Antibody Fv variants against human transcription elongation factor 1 homolog

The target is human transcription elongation factor 1 homolog, a small zinc-binding protein that associates with RNA polymerase II. Its site consists of a β-sheet face, an adjoining loop and part of a helix. All structures and binding effects described here are computed predictions rather than measurements.

Target sequence: MGRRKSKRKPPPKKKMTGTLETQFTCPFCNHEKSCDVKMDRARNTGVISCTVCLEEFQTPITYLSEPVDVYSDWIDACEAANQ

Starting Fv: VH: EVQLVESGGGLVQPGGSLRLSCAASGFTIIMHWMNWVRQAPGKGLEWVGEILPSPFSYTTHYAESVKGRFTISRDDSKNSLYLQMNSLKTEDTAVYYCARLMAYISEDDHLYYSMDPWGQGTTVTVSS VL: DIVMTQTPLSLSVTPGQPASISCKSSQSLLTDEGDTYLNWVLQKPGQSPQRLIYEVSKLASGVPDRFSGSGSGTDFTLKISRVEAEDVGVYYCMQLLGLTTFGQGTKLEIK

In silico complex, binder last:
Amino acid sequence: MGRRKSKRKPPPKKKMTGTLETQFTCPFCNHEKSCDVKMDRARNTGVISCTVCLEEFQTPITYLSEPVDVYSDWIDACEAANQ
Amino acid sequence: EVQLVESGGGLVQPGGSLRLSCAASGFTIIMHWMNWVRQAPGKGLEWVGEILPSPFSYTTHYAESVKGRFTISRDDSKNSLYLQMNSLKTEDTAVYYCARLMAYISEDDHLYYSMDPWGQGTTVTVSS
Amino acid sequence: DIVMTQTPLSLSVTPGQPASISCKSSQSLLTDEGDTYLNWVLQKPGQSPQRLIYEVSKLASGVPDRFSGSGSGTDFTLKISRVEAEDVGVYYCMQLLGLTTFGQGTKLEIK
């Protein structure tokens, strides 16, 4: 398979732990692709913040956690706060 | 503008109890790690403890000097942080500040933590 | 747990002259992700503490560029290139890697 040399494995975890790409829509200001996630392994904390309105959120992570899990936790927390 | 305002300080005898409050305005504490920091007269800053938000199950951590005597709590619906101080000692005499832990992710892919804002402080005097 | 040690504990500086404050931590504050959770906090006379510098070298909003921070691992330095009267106060280093701890503070006074 021609893909085995470069595409057999997903990208290194570096993208999942160090990516600053804006991937998520902010639940406060609704600006698309405005939220960055950082996985702080030293404190076992996932951090997400909006580059537009500066709202931020922190949630616990494990070695299995991915950026989308931090975002999902944020959305869940926002929904709980509005009830 | 974001603010924190502490209250409830006063004069109390050793062995007594006191409850401090910290009211937030201009932001909601519900998503934030919140801290208490104290400063004895003529001395430096000493971290007292923290309370984490609901994703962390409201976990608290304390400096060894106050563990077992002080309890931090929060009421997210009142946007307020509390410090219950029991079995007070003369060495607990200090100005008590509350502070918010800020987290920020910069465009250059760095995670920054800081304490901002700090409250104005409330004075606790433990004296016979 | 992480001990922060500042030197000197007191400085008296002629206006316009530089000042330098050292802070050493009992263990490295550098994470595997390349971040260093070292802050400087200023307490002006009669005021509450305020954020000055975060992540070793980043100036908080409104802090003049005559302030700078540097260092790595366990050794950190705050510098003021030309001290002004408004700079008087007590400077603390603070770490946020473990349970928060402060240095002893460095009191800056004008001669």

Numbering is sequential along each chain; antibody residues are marked VH or VL, and unmarked residues belong to the target. In the starting model, CDR-H1 reaches F57 and the helix, CDR-H2 covers Q58 to P60, and CDR-H3 lies across K38, D40 and V47. VL meets the loop around R43. Each mutant is made from, and compared with, the best design so far.

Carrying VH F56→Y + VH S106→D + VH D108→N, the modelled complex appears less stable than the start. VH Y56 keeps the phenylalanine's contacts with Q58 to P60, but trades packing against T45 for hydrogen bonds to T45 and the T59 backbone. These may not repay the cost of stripping water from the hydroxyl. The other substitutions make little or no contact, though either could contribute.

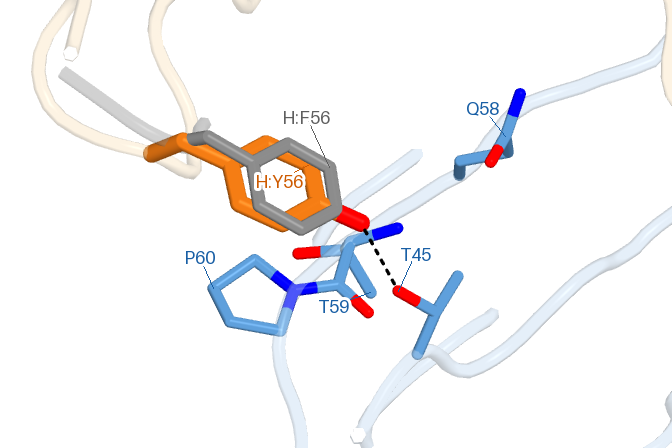
VH F56→Y beside T45, Q58, T59 and P60, with the old side chain gray, the new one orange and target residues blue. These views use one predicted model apiece and draw its polar contacts as dashes; the text goes by what most predictions agree on, which may be fewer bonds.

With VH P55→T + VH L101→N, the antibody is predicted to bind about as before. VH T55 preserves the contacts with F57 and T59 and adds a hydrogen bond to the Q58 backbone, while VH position 101 stays peripheral. VH A103 loses its backbone hydrogen bond to E56, so gains and losses may cancel. The start is retained.

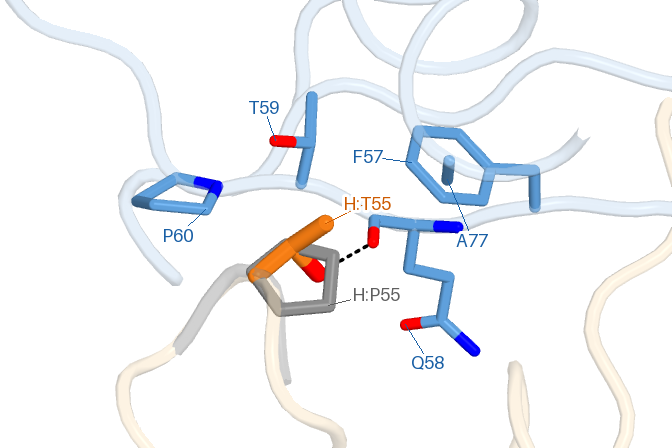
VH P55→T with target F57, Q58, T59 and P60.

The VH M31→L + VH Y113→D mutant is a far worse predicted binder than the start. Leucine still touches F57 and A77 but lacks methionine's reach to W74 and C78. VH D113 forms a salt bridge with R43, yet gives up the tyrosine's hydrogen bond to D40 and its packing against D40, R43 and V47. The new charge pair apparently cannot make up for thinner coverage of both patches.

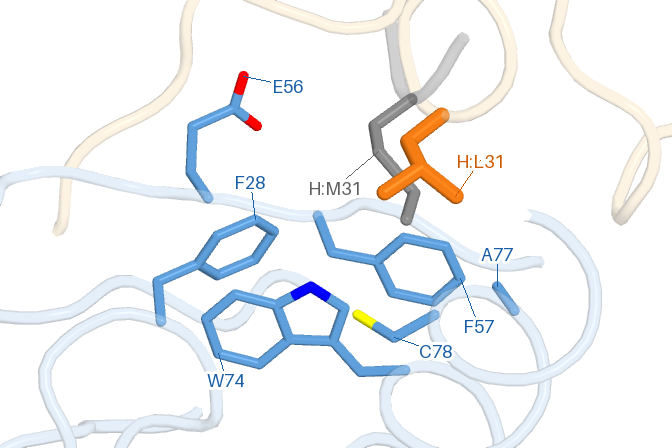
VH M31→L among target F57, W74, A77 and C78.

The VH P55→W + VH F56→L + VH Y113→W mutant is expected to bind less tightly than the start. The antibody shifts, placing VH W55 against P60 and VH L56 against N44, while VH M31 leaves F57, A77 and C78. VH W113 still hydrogen-bonds to D40. The added bulk may be hard to accommodate, but no single substitution can be blamed.

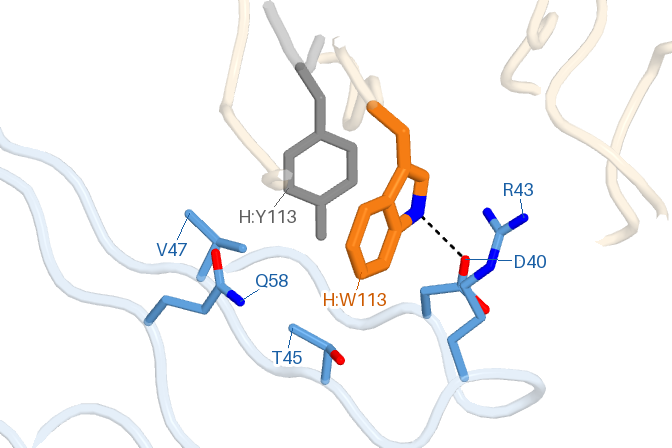
VH Y113→W with target D40, R43, T45 and V47.

For VH E107→Y + VH Y113→T, the prediction is reduced binding. VH position 107 makes no lasting contact in either form, whereas the short VH T113 only grazes R43 and no longer reaches D40 or V47. VH W33 also loses its packing against R43, as it did in the VH D113 mutant, suggesting that the tyrosine helps organize its surroundings.

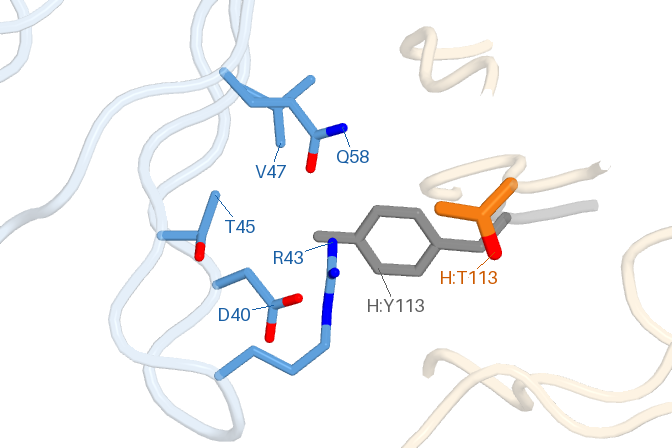
VH Y113→T with target D40, R43 and V47.

Consider VH M31→F + VH P53→S, which improves predicted binding. VH F31 lies against F28, F57, A77 and C78, gaining F28 in place of W74. A rigid aromatic ring plausibly suits this hydrophobic patch between sheet and helix. VH S53 only brushes Q58, although removing a proline could also alter the loop. Both substitutions are carried forward in the new best design so far.

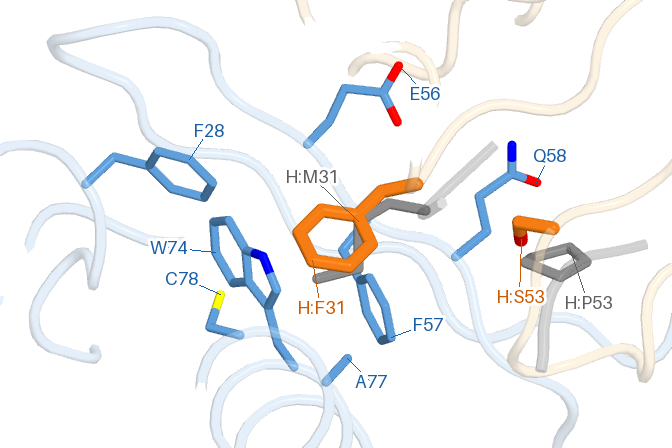
VH M31→F + VH P53→S with target F28, F57, Q58, A77 and C78.

Carrying VH I30→S + VH F31→P + VH D109→G, the modelled complex appears less stable than the best design so far. Proline gives up the hydrophobic patch and merely skims E56 and Q58, which is the likeliest cause. VH S30 loses only a faint contact with A81. VH G109 keeps the hydrogen bond to K38, since that bond comes from its backbone.

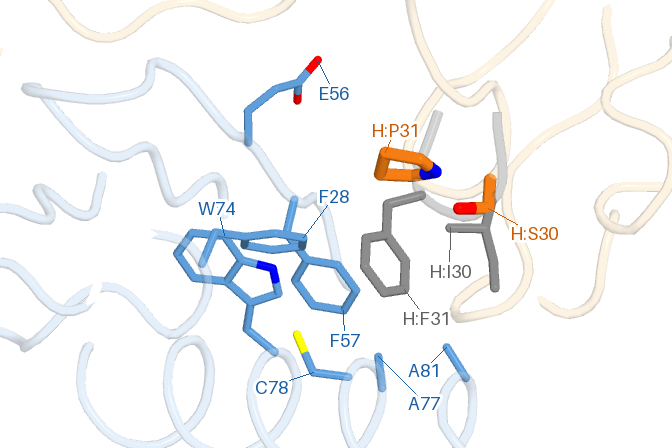
VH F31→P + VH I30→S with target F28, F57, A77, C78 and A81.

With VH F31→L + VH E107→S, the antibody is predicted to bind less readily. Leucine retains F57 and A77 but loses F28 and C78, while VH position 107 again has no steady partner. Being hydrophobic thus seems insufficient at VH position 31; size and shape probably matter too.

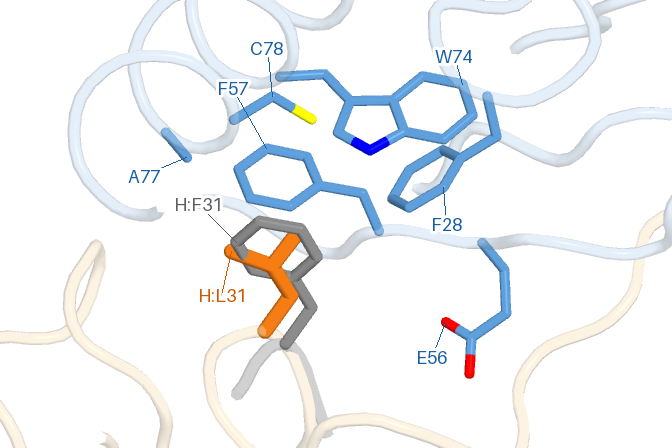
VH F31→L among target F28, F57, A77 and C78.

The VH H32→K + VH D109→N mutant is about as good a predicted binder as the best design so far. Lysine replaces histidine's hydrogen bond and packing at E56 with a salt bridge. VH N109 keeps the backbone bond to K38 and adds a hydrogen bond to the M16 backbone. Lost contacts between VH F31 and F28, and between VH A103 and E56, may offset these gains. Neither substitution is kept.

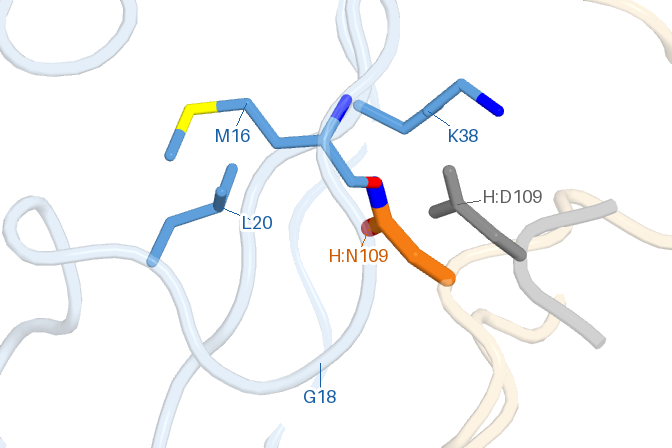
VH D109→N with target M16, G18, L20 and K38.

The VH F56→Q + VL G34→Q mutant is expected to bind about as well as the best design so far, and is not adopted. VH Q56 leaves T45 and Q58 to P60 and hydrogen-bonds to D76, while VL Q34 finds no steady partner. New helix contacts from VH I30 and VH F31 may compensate for the missing ring.

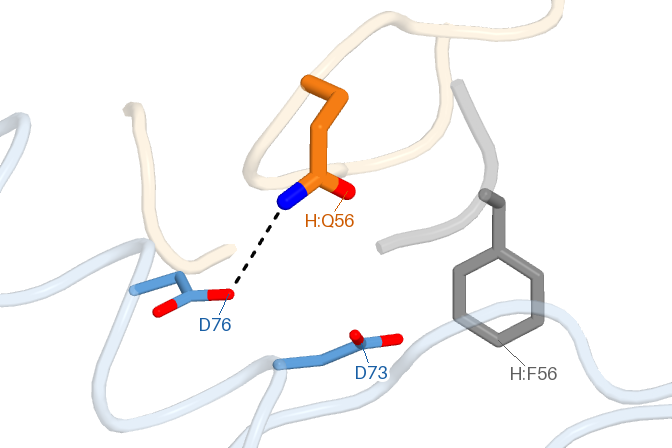
VH F56→Q near target D73 and D76, with the old antibody laid onto the new pose.

For VH M102→L + VH Y104→Q + VH D109→G, the prediction is essentially unchanged binding. VH Q104 exchanges packing against L54 for a hydrogen bond to its backbone, and VH L102 grazes E56 as methionine did. Glycine again preserves the bond to K38, suggesting that the aspartate side chain is dispensable. The mutant is set aside.

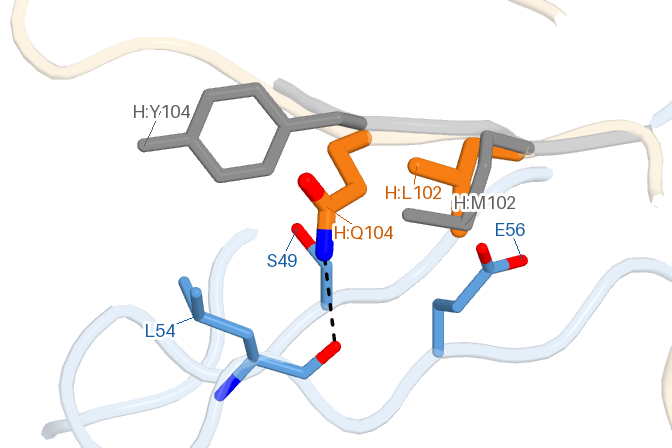
VH Y104→Q + VH M102→L with target S49, L54 and E56.

Consider VH H32→K + VH M102→L + VH M115→F, which slightly improves predicted binding. Here VH K32 forms salt bridges with E55 and E56, a sensible match for this acidic strand. VH L102 remains marginal, and VH F115 makes no lasting target contact. The first two substitutions have each appeared in a neutral mutant, so the gain may depend on the combination or on an indirect effect of VH F115. All three are carried forward.

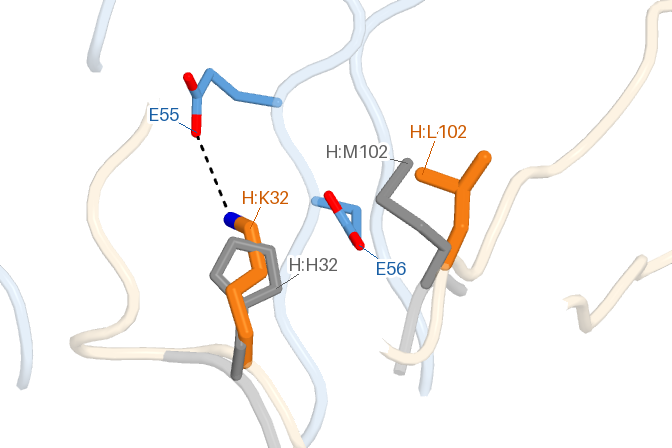
VH H32→K + VH M102→L beside target E55 and E56.

Carrying VH I29→F + VH Y104→Q + VH H110→T, the modelled complex appears slightly more stable than the best design so far. VH Q104 turns a light touch on S49 and L54 into a hydrogen bond to the L54 backbone. Neither VH F29 nor VH T110 steadily contacts the target, but VH T28 gains a hydrogen bond to E55 and VH F31 regains F28, perhaps because CDR-H1 settles differently. All three substitutions are kept.

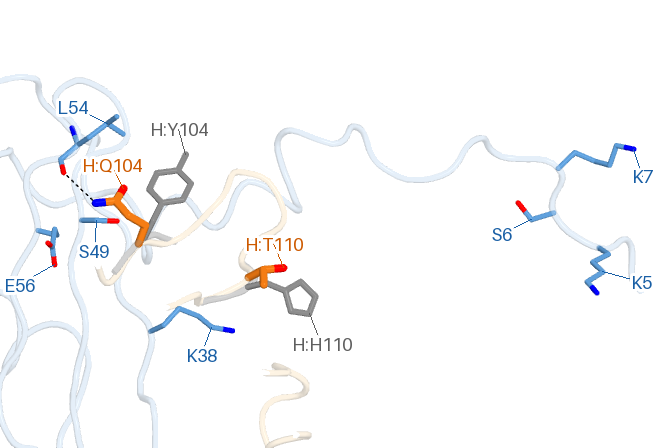
VH Y104→Q + VH H110→T with target K38, S49, L54 and E56.

With VH I30→S + VH L102→R + VH D109→N, the antibody is predicted to bind about as before. Arginine adds a salt bridge with E56 and a hydrogen bond to the L54 backbone, and asparagine removes a negative charge near E21. However, VH T28 and VH Q104 lose their hydrogen bonds, and VH S30 no longer brushes A81. Polar contacts seem to be redistributed for little net benefit, and the mutant is not kept.

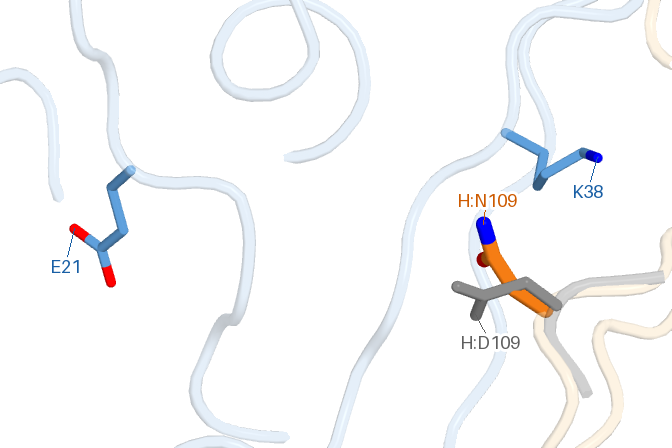
VH D109→N with target E21 and K38.

The VH F31→P + VH Q104→I + VL L96→F mutant is a worse predicted binder than the best design so far. Proline again vacates the hydrophobic patch, and isoleucine's side chain cannot hydrogen-bond to L54. VL F96 preserves the backbone bond to R43, so the VH substitutions are the more likely causes.

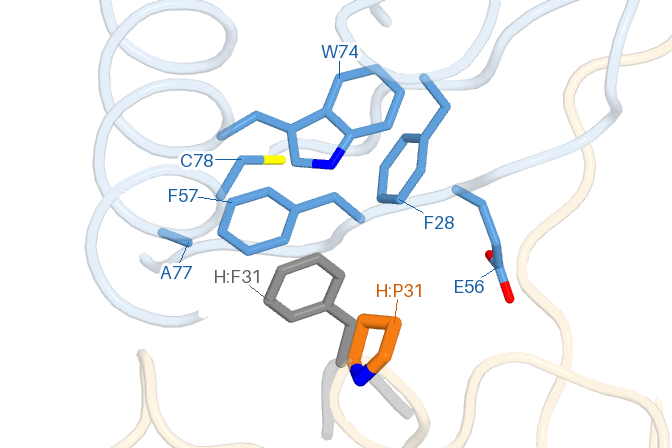
VH F31→P among target F28, F57, W74, A77 and C78.

The VH W33→D + VH L101→H + VH A103→I mutant is expected to bind far less tightly than the best design so far. Aspartate hydrogen-bonds to Q58 but lacks the broad ring that lies against R43 and Q58. VH H101 only grazes R43. VH I103 touches V47 and Q58 just as alanine does, yet neighboring VH Q104 and VH I105 lose their hydrogen bonds. Both lost packing and crowding of CDR-H3 could contribute.

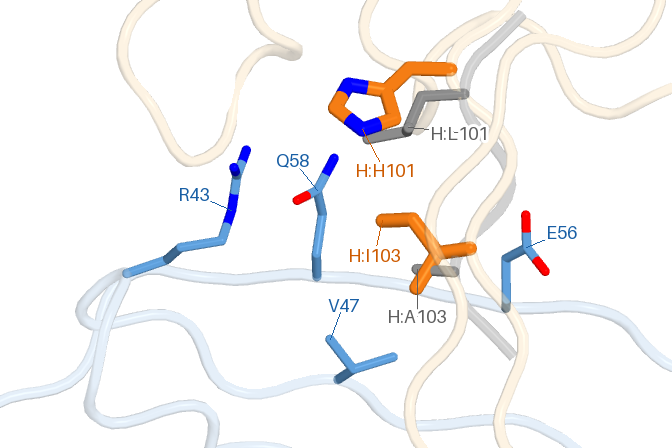
VH A103→I + VH L101→H with target R43, V47, E56 and Q58.

For VH F31→T + VL T31→L + VL L96→W, the prediction is greatly reduced binding. The small, polar VH T31 retains only F57 from the hydrophobic patch. VL L31 loses the packing against A42, while VL W96 keeps the backbone bond to R43. The uncovered patch probably matters, though the bulkier VL residues may add to the loss.

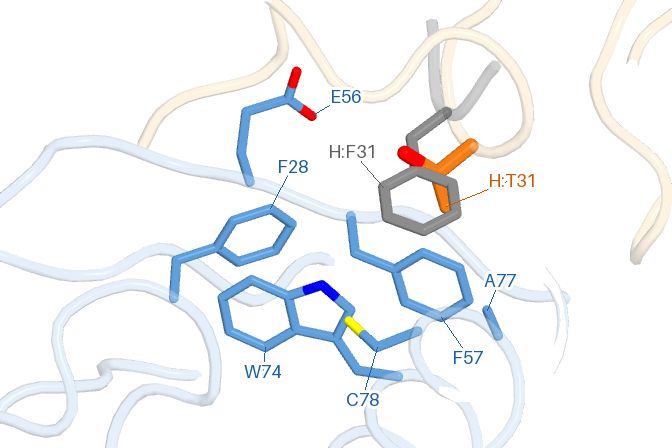
VH F31→T among target F28, F57, W74, A77 and C78.

The best design overall carries VH I29→F + VH M31→F + VH H32→K + VH P53→S + VH M102→L + VH Y104→Q + VH H110→T + VH M115→F, with VL unchanged. It is predicted to bind far better than the start, and its interface is modelled with confidence.

Final Fv: VH: EVQLVESGGGLVQPGGSLRLSCAASGFTFIFKWMNWVRQAPGKGLEWVGEILSSPFSYTTHYAESVKGRFTISRDDSKNSLYLQMNSLKTEDTAVYYCARLLAQISEDDTLYYSFDPWGQGTTVTVSS VL: DIVMTQTPLSLSVTPGQPASISCKSSQSLLTDEGDTYLNWVLQKPGQSPQRLIYEVSKLASGVPDRFSGSGSGTDFTLKISRVEAEDVGVYYCMQLLGLTTFGQGTKLEIK

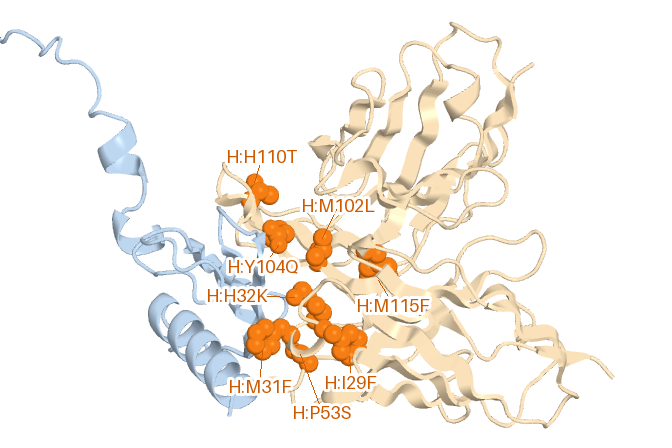
The final complex, with the target pale blue, the antibody pale orange and side chains that differ from the start as orange spheres.

The predictions favor broad aromatic packing on this target. At VH position 31 they favor phenylalanine against F28, F57, W74, A77 and C78; every mutant with leucine, proline or threonine there fares worse. They also favor keeping VH W33 against R43 and Q58, and VH Y113, which combines packing with a hydrogen bond to D40. Because substitutions always come in groups, these individual preferences remain inferences.

Around those rings, the favored design places VH K32 by the acidic E55 and E56, the hydrogen-bond donor VH Q104 by the L54 backbone, and the small VH A103 against the sheet. Hydrophobic VH I105 and VH L111 cover K38 and V47, and VL Y37 hydrogen-bonds to D40, although these positions are never varied. VH position 109 holds K38 through its backbone and seems tolerant of other side chains. The predictions discourage trading the rings at VH positions 31, 33 and 113 for small or polar residues, even when a new hydrogen bond or salt bridge appears, and adding bulk that displaces neighboring contacts.